# Substitutions in a nanobody against a gliding motility-associated protein

The surface covered by this nanobody was a stretch of β-strands bordered by loops, where leucines, isoleucines and tyrosines lay among lysines. It belonged to a gliding motility-associated C-terminal domain-containing protein from Bacteroidota. All structures and binding effects described here were computed, not measured.

Target sequence: MIQNETEETEIRQPTFSIPNIFTPNGDNINDFFVIEQIPDIESSHLYIYNLSGRVLYEKMNYKNDWNGNHLPDGVYLYIYKFIYKGNEFIRKGTLTIKRR

Starting nanobody: QVQLQESGGGLVQAGGSLRLSCKASGIIISIFLLTWYRQAPGKERELVALITPAGHTITVDSVKGRFTISRDNVQNTVYLEMNNLKPEDTAVYYCNAFYVGENLDYWGQGTQVTVSS

This is the structural model for those sequences.
Amino acid sequence: MIQNETEETEIRQPTFSIPNIFTPNGDNINDFFVIEQIPDIESSHLYIYNLSGRVLYEKMNYKNDWNGNHLPDGVYLYIYKFIYKGNEFIRKGTLTIKRR
Amino acid sequence: QVQLQESGGGLVQAGGSLRLSCKASGIIISIFLLTWYRQAPGKERELVALITPAGHTITVDSVKGRFTISRDNVQNTVYLEMNNLKPEDTAVYYCNAFYVGENLDYWGQGTQVTVSS
């Protein structure tokens, strides 16, 4: 069977780092939640939830500039939606905020 | 022992509907993040929809408006209502339960959904 070359390869999830901890204590070390930037991310939507699943922070096209606001130290849920090479992907994980 | 049991898959014509169920035993689903994933042959597993303990839902855009995730905490069951099915929805669908506080991550065995044109 002959298959069109443009239809043969599916876009796969890209490999990149989303940390599970940051330390927004003002020492200029891990003060922001930094998601590794890779080429071909066209847009993104970041959600941060408490353990009960209530949205605490939401940002379209996240720019690595969130310092946890006034959220207490503890464990949170992140969800990161993004468009990569025209395809949508969703990453989820835990995030620890620890200032001390 | 924790067990997640999916059911409701099968063969359906394009434009049809299916309702997937995932019954949990050994855990109380009300405190878990509940997610449906799917995996088509030769493709990576992809997240389809999720629901938080507080009831907030997120759905991938390709199925938004067609698929709805819900749960019944009394029956300890999570659902995926699938409407207007398309051949590209053909996949094995997996139920996942994740508890953030203990990093507990449980998976069902999957149920096959096949959509014919």

Numbering runs sequentially along each chain, without an antibody scheme. Each round altered the incumbent, the best design so far, and was judged against it.

## Round 1: Gly101→Glu

Gly101, in the binder's CDR3, only grazed target Leu51. The substitution was predicted to preserve affinity, and the incumbent stayed. Glutamate packed against Leu51, but binder Leu33 and Val100 lost contacts with target Lys92 and Thr94, respectively, perhaps cancelling the gain.

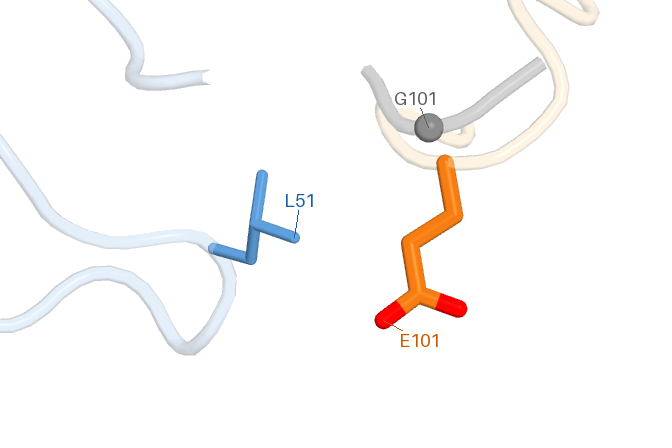
Gly101→Glu beside target Leu51, with the old side chain gray, the new one orange and target residues blue. In every panel, a dashed line is a polar contact in that particular model; the text follows the consensus of the predictions, so the two can differ.

## Round 2: Leu50→Arg + Thr59→Glu

In the binder's CDR2, Leu50 rested on target Ile79, while Thr59 brushed target Lys81. The modeled complex suggested that the pair loosened binding, and both were dropped. No reliable pose emerged. Arginine may have suited the nonpolar Ile79 poorly, but neither substitution was tested alone.

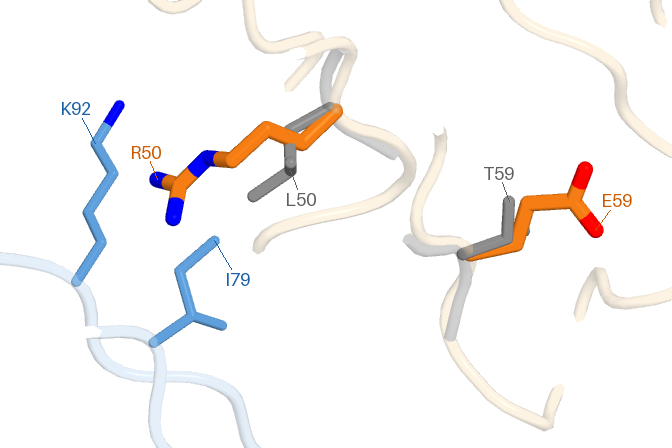
Leu50→Arg + Thr59→Glu overlaid on the earlier pose, with target Ile79 and Lys92.

## Round 3: Ile58→Asp

Binder Ile58, in CDR2, lay against target Tyr47 and Ile79. Carrying aspartate, the binder was predicted to bind worse than the incumbent, which remained. Its placement was uncertain, but burying a carboxylate against nonpolar groups would plausibly cost water interactions without replacing them.

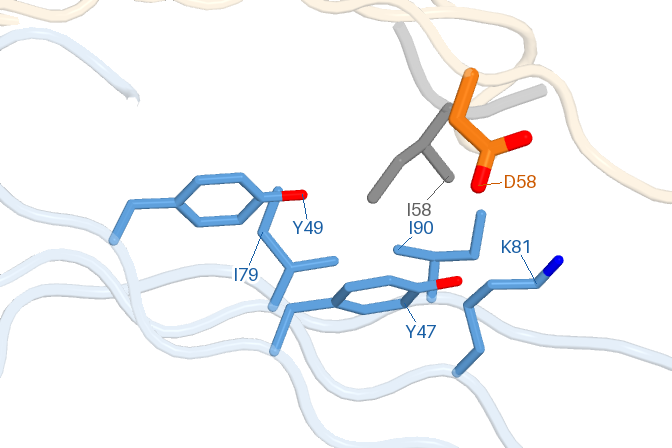
Ile58→Asp overlaid on the earlier pose, among target Tyr47, Tyr49, Ile79, Lys81 and Ile90.

## Round 4: Leu33→Glu

Leu33, in the binder's CDR1, packed against target Leu77 and Lys92. According to the model, glutamate likely diminished binding, and it was discarded. There was no dependable pose to inspect. A charge beside Leu77 may have cost more than the nearby lysine could repay.

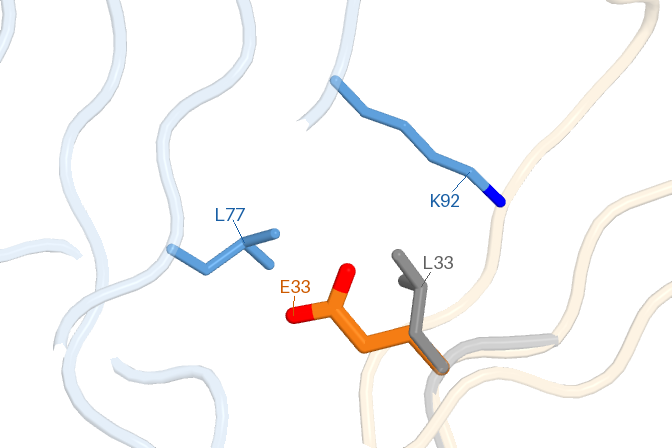
Leu33→Glu overlaid on the earlier pose, with target Leu77 and Lys92.

## Round 5: Leu33→Val + Asn103→Gln

Binder Leu33 still touched target Leu77 and Lys92, whereas Asn103 in CDR3 had no lasting partner. Together the substitutions seemed to help predicted binding, and the variant became the incumbent.

Valine only skimmed Leu77 and Lys92, while the longer glutamine reached target Thr94 and binder Val100 met target Tyr76. These CDR3 gains may have outweighed losses that included binder Thr35's hydrogen bond to Lys92 and binder Asp61's salt bridge to target Lys81. Neither substitution could be credited alone.

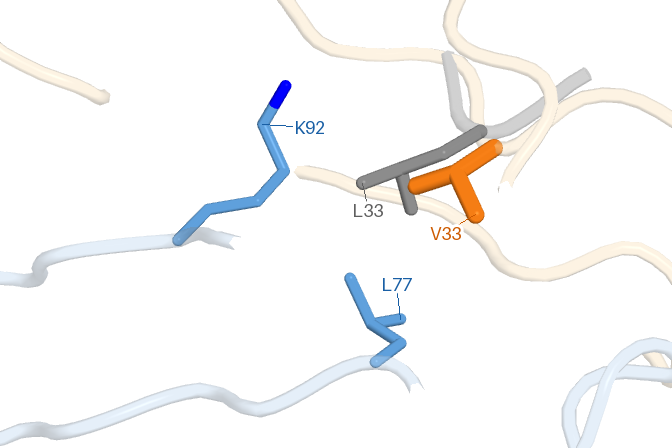
Leu33→Val beside target Leu77 and Lys92.

## Round 6: Thr35→Asn

Binder Thr35, in CDR1, now leaned on target Lys92. With asparagine, the binder was expected to bind less tightly, so threonine stayed. Asparagine hardly reached the lysine, and binder Asn96 lost its hydrogen bond to it, suggesting that this polar cluster depended on side-chain shape.

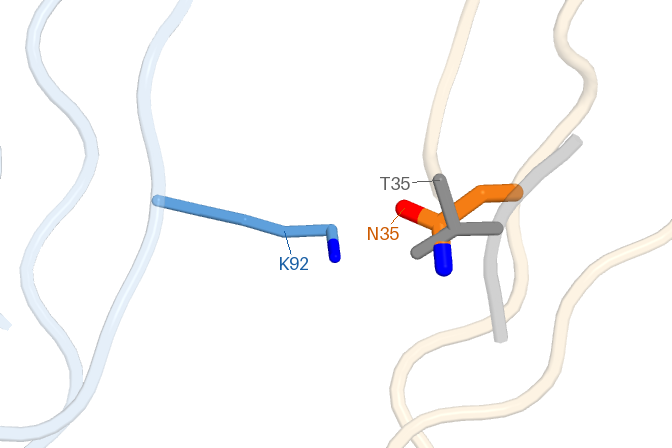
Thr35→Asn beside target Lys92.

## Round 7: Leu50→Ile

Binder Leu50 sat against target Ile79. Isoleucine was predicted to enhance affinity over the incumbent and was adopted. It kept Ile79 and added packing with target Lys92, while binder Ala54 gained target Arg54. Branching nearer the backbone probably fitted this space better, since a lysine's hydrocarbon stem also offers nonpolar surface.

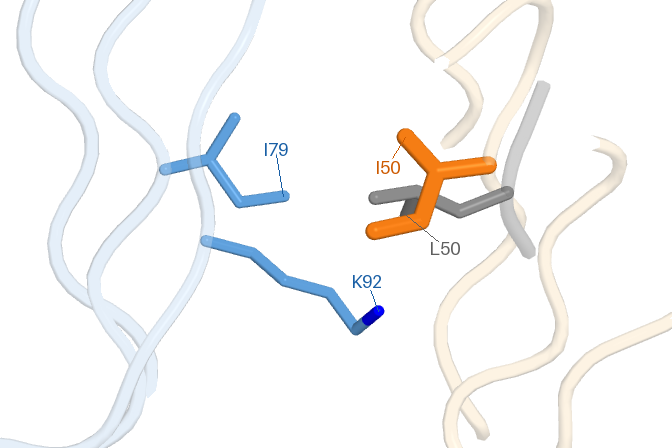
Leu50→Ile with target Ile79 and Lys92.

## Round 8: Pro53→Leu

Pro53, in the binder's CDR2, touched Ser52 in a target loop. The modeled complex suggested that leucine loosened binding, so proline was retained. Leucine still met Ser52, but binder Ala54 lost target Arg54 and binder Val100 lost target Tyr76. Proline's constrained backbone may have helped shape CDR2.

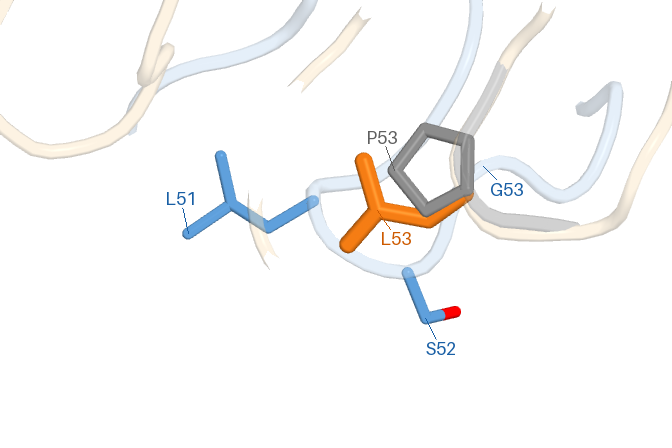
Pro53→Leu near target Leu51, Ser52 and Gly53.

## Round 9: Gly101→Asp

Binder Gly101 remained at the fringe of target Leu51. Carrying aspartate, the binder was predicted to bind far worse than the incumbent and was set aside. No trustworthy pose resulted. Glutamate had been tolerated in the starting design, so charge alone seemed an insufficient explanation; the shorter aspartate may have held its carboxylate too near the leucine.

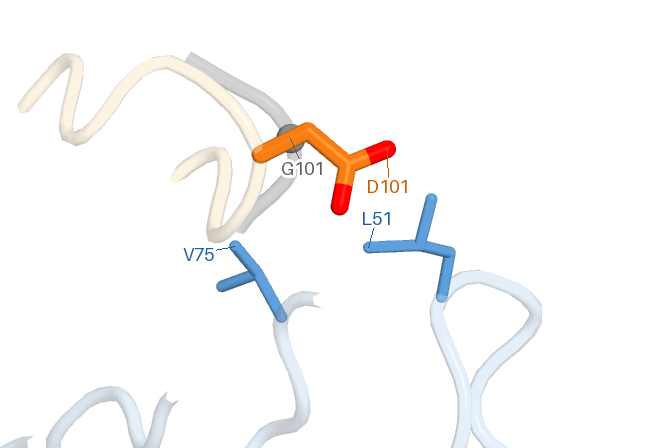
Gly101→Asp overlaid on the earlier pose, with target Leu51 and Val75.

## Round 10: Ile58→Asp

This substitution returned in the updated incumbent, where binder Ile58 still contacted target Tyr47 and Ile79. According to the model, it likely diminished binding greatly, and it was rejected. The pose was again unresolved, and the repeated result suggested that this nonpolar patch tolerated aspartate poorly in either background.

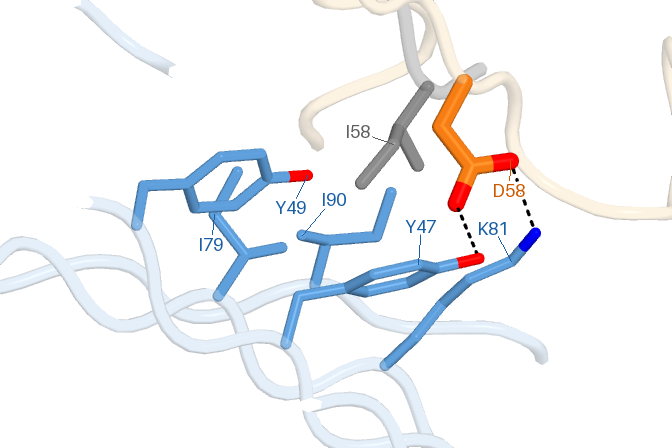
Ile58→Asp among target Tyr47, Tyr49, Ile79, Lys81 and Ile90.

## Round 11: Ile58→Thr

Threonine next replaced binder Ile58 against target Tyr47 and Ile79. It seemed to hurt predicted binding, and isoleucine stayed. Threonine touched target Lys81 instead of those partners. Because it is uncharged and branched like isoleucine, the position apparently needed nonpolar bulk as well.

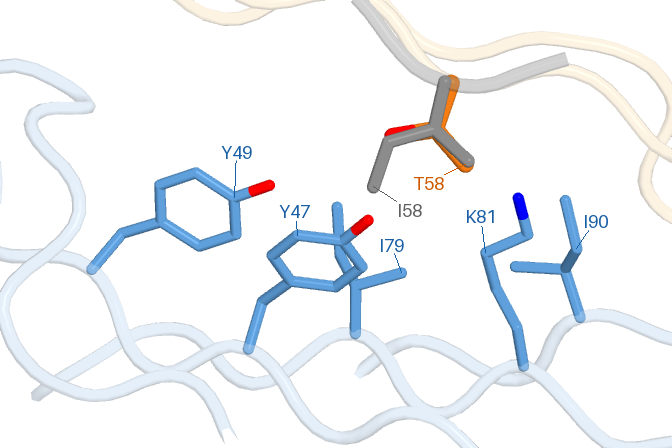
Ile58→Thr among target Tyr47, Tyr49, Ile79, Lys81 and Ile90.

## Round 12: Val100→Ile

Val100, in the binder's CDR3, nestled against target Leu51, Val75, Tyr76 and Leu77. With isoleucine, the binder was expected to bind about as tightly, so the incumbent stood. The partners were unchanged, suggesting that the patch had room for an extra carbon but gained little from it.

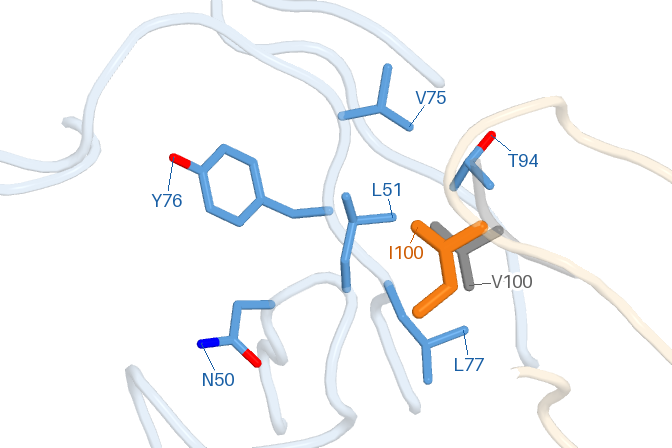
Val100→Ile amid target Asn50, Leu51, Val75, Tyr76, Leu77 and Thr94.

## Round 13: Thr52→Leu

Binder Thr52, in CDR2, packed against target Tyr49 and Gly53 and hydrogen-bonded to the Gly53 backbone. Leucine was predicted to reduce affinity sharply and was not kept. It preserved the packing but lost the bond, and binder Ala54 and Ile50 parted from target Gly53 and Lys92, respectively. Threonine's small size and hydroxyl probably anchored CDR2.

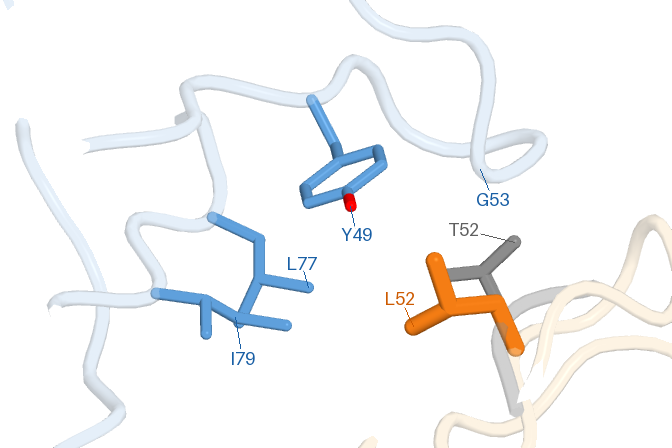
Thr52→Leu with target Tyr49, Gly53, Leu77 and Ile79.

## Round 14: Val33→Glu

Binder Val33 by now rested on target Leu77. Modeling suggested that glutamate loosened binding greatly, and valine remained. No convincing pose was found. As in round 4, the likely problem was a charge beside Leu77, where both leucine and valine had been accommodated.

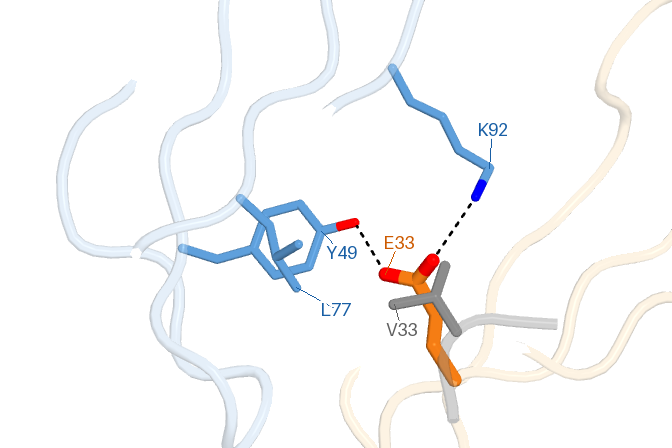
Val33→Glu with target Tyr49, Leu77 and Lys92.

## Round 15: Pro53→Tyr

Binder Pro53 still abutted target Ser52. Carrying tyrosine, the binder was predicted to bind far worse than the incumbent, which was retained. Tyrosine spread across target Leu51, Ser52 and Gly53, but binder Thr52 and Ala54 lost their hydrogen bonds to that loop's backbone. The wider contact apparently came at the expense of a close fit between the loops.

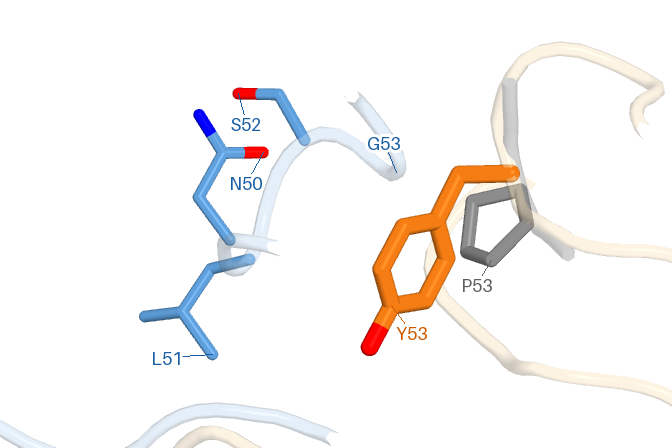
Pro53→Tyr with target Asn50, Leu51, Ser52 and Gly53.

## Round 16: Gly101→Ala

Binder Gly101 had scant contact with target Leu51. According to the model, alanine likely enhanced binding, and it entered the incumbent. Its methyl group packed against Leu51, and binder Thr35 regained its hydrogen bond to target Lys92, although binder Val100 lost target Tyr76. Unlike the acidic replacements, alanine added contact without charge, which probably suited the leucine.

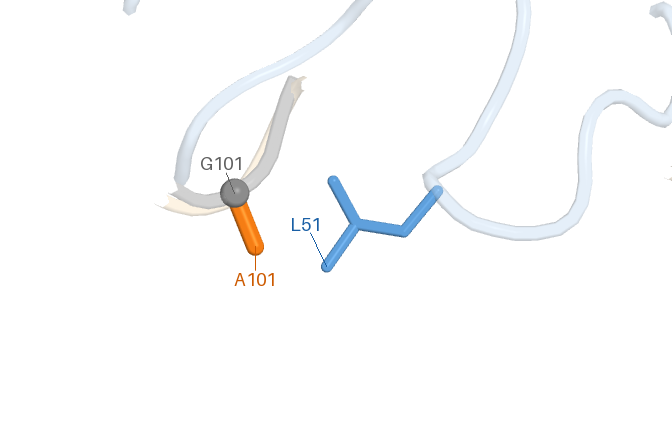
Gly101→Ala beside target Leu51.

## Round 17: Phe98→Leu

Phe98, in the binder's CDR3, lay across target Lys92 and Thr94. Leucine seemed to help predicted binding and was carried forward. It kept both partners, while the framework gained contacts: binder Leu47 with target Lys92, Val60 with target Ile90, and Gly42, through a backbone hydrogen bond, with target Arg12. The smaller side chain may have let the binder settle closer.

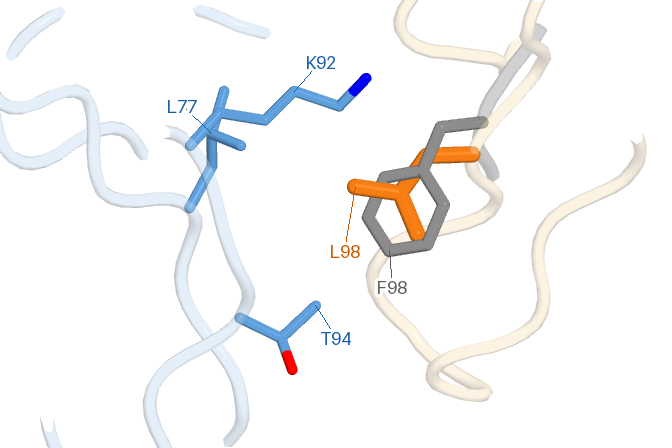
Phe98→Leu with target Leu77, Lys92 and Thr94.

## The resulting design

The best design combined Leu33→Val + Leu50→Ile + Phe98→Leu + Gly101→Ala + Asn103→Gln. It was predicted to bind far better than the start, with a confidently modeled interface.

Final nanobody: QVQLQESGGGLVQAGGSLRLSCKASGIIISIFVLTWYRQAPGKERELVAIITPAGHTITVDSVKGRFTISRDNVQNTVYLEMNNLKPEDTAVYYCNALYVAEQLDYWGQGTQVTVSS

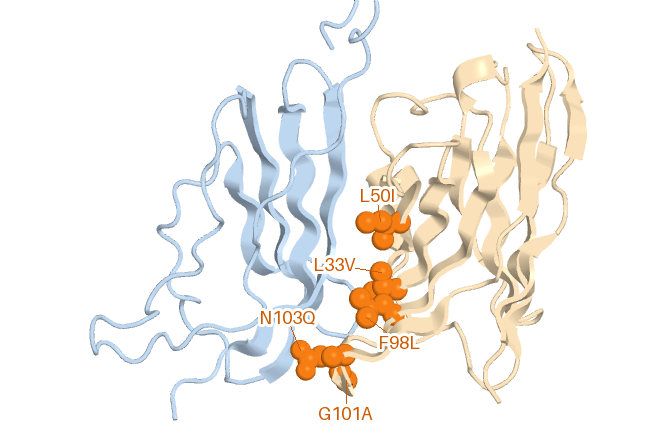
The whole final complex, with the target pale blue, the binder pale orange and side chains that differ from the start as orange spheres.

## What this target wants from a binder

The predictions favored aliphatic side chains over the target's nonpolar patches: binder Val33 on Leu77, Ile50 and Ile58 on Ile79, valine or isoleucine at 100 between Leu51 and Leu77, and a small Ala101 on Leu51.

Target Lys92 was a hub, packed by binder Leu47, Ile50 and Leu98 and hydrogen-bonded by binder Thr35, Tyr37 and Asn96. Nearby, binder Gln103 bonded to target Thr94, though its own contribution was never isolated. Against the target's Ser52–Gly53 loop, the models favored compact binder residues, Thr52 and Pro53, that preserved hydrogen bonds to the backbone.

The predictions argued against glutamate at binder position 33, aspartate at 58 or 101, threonine at 58, asparagine at 35, and bulkier residues at 52 or 53. Despite the target's lysines, none of the added acidic residues improved predicted binding.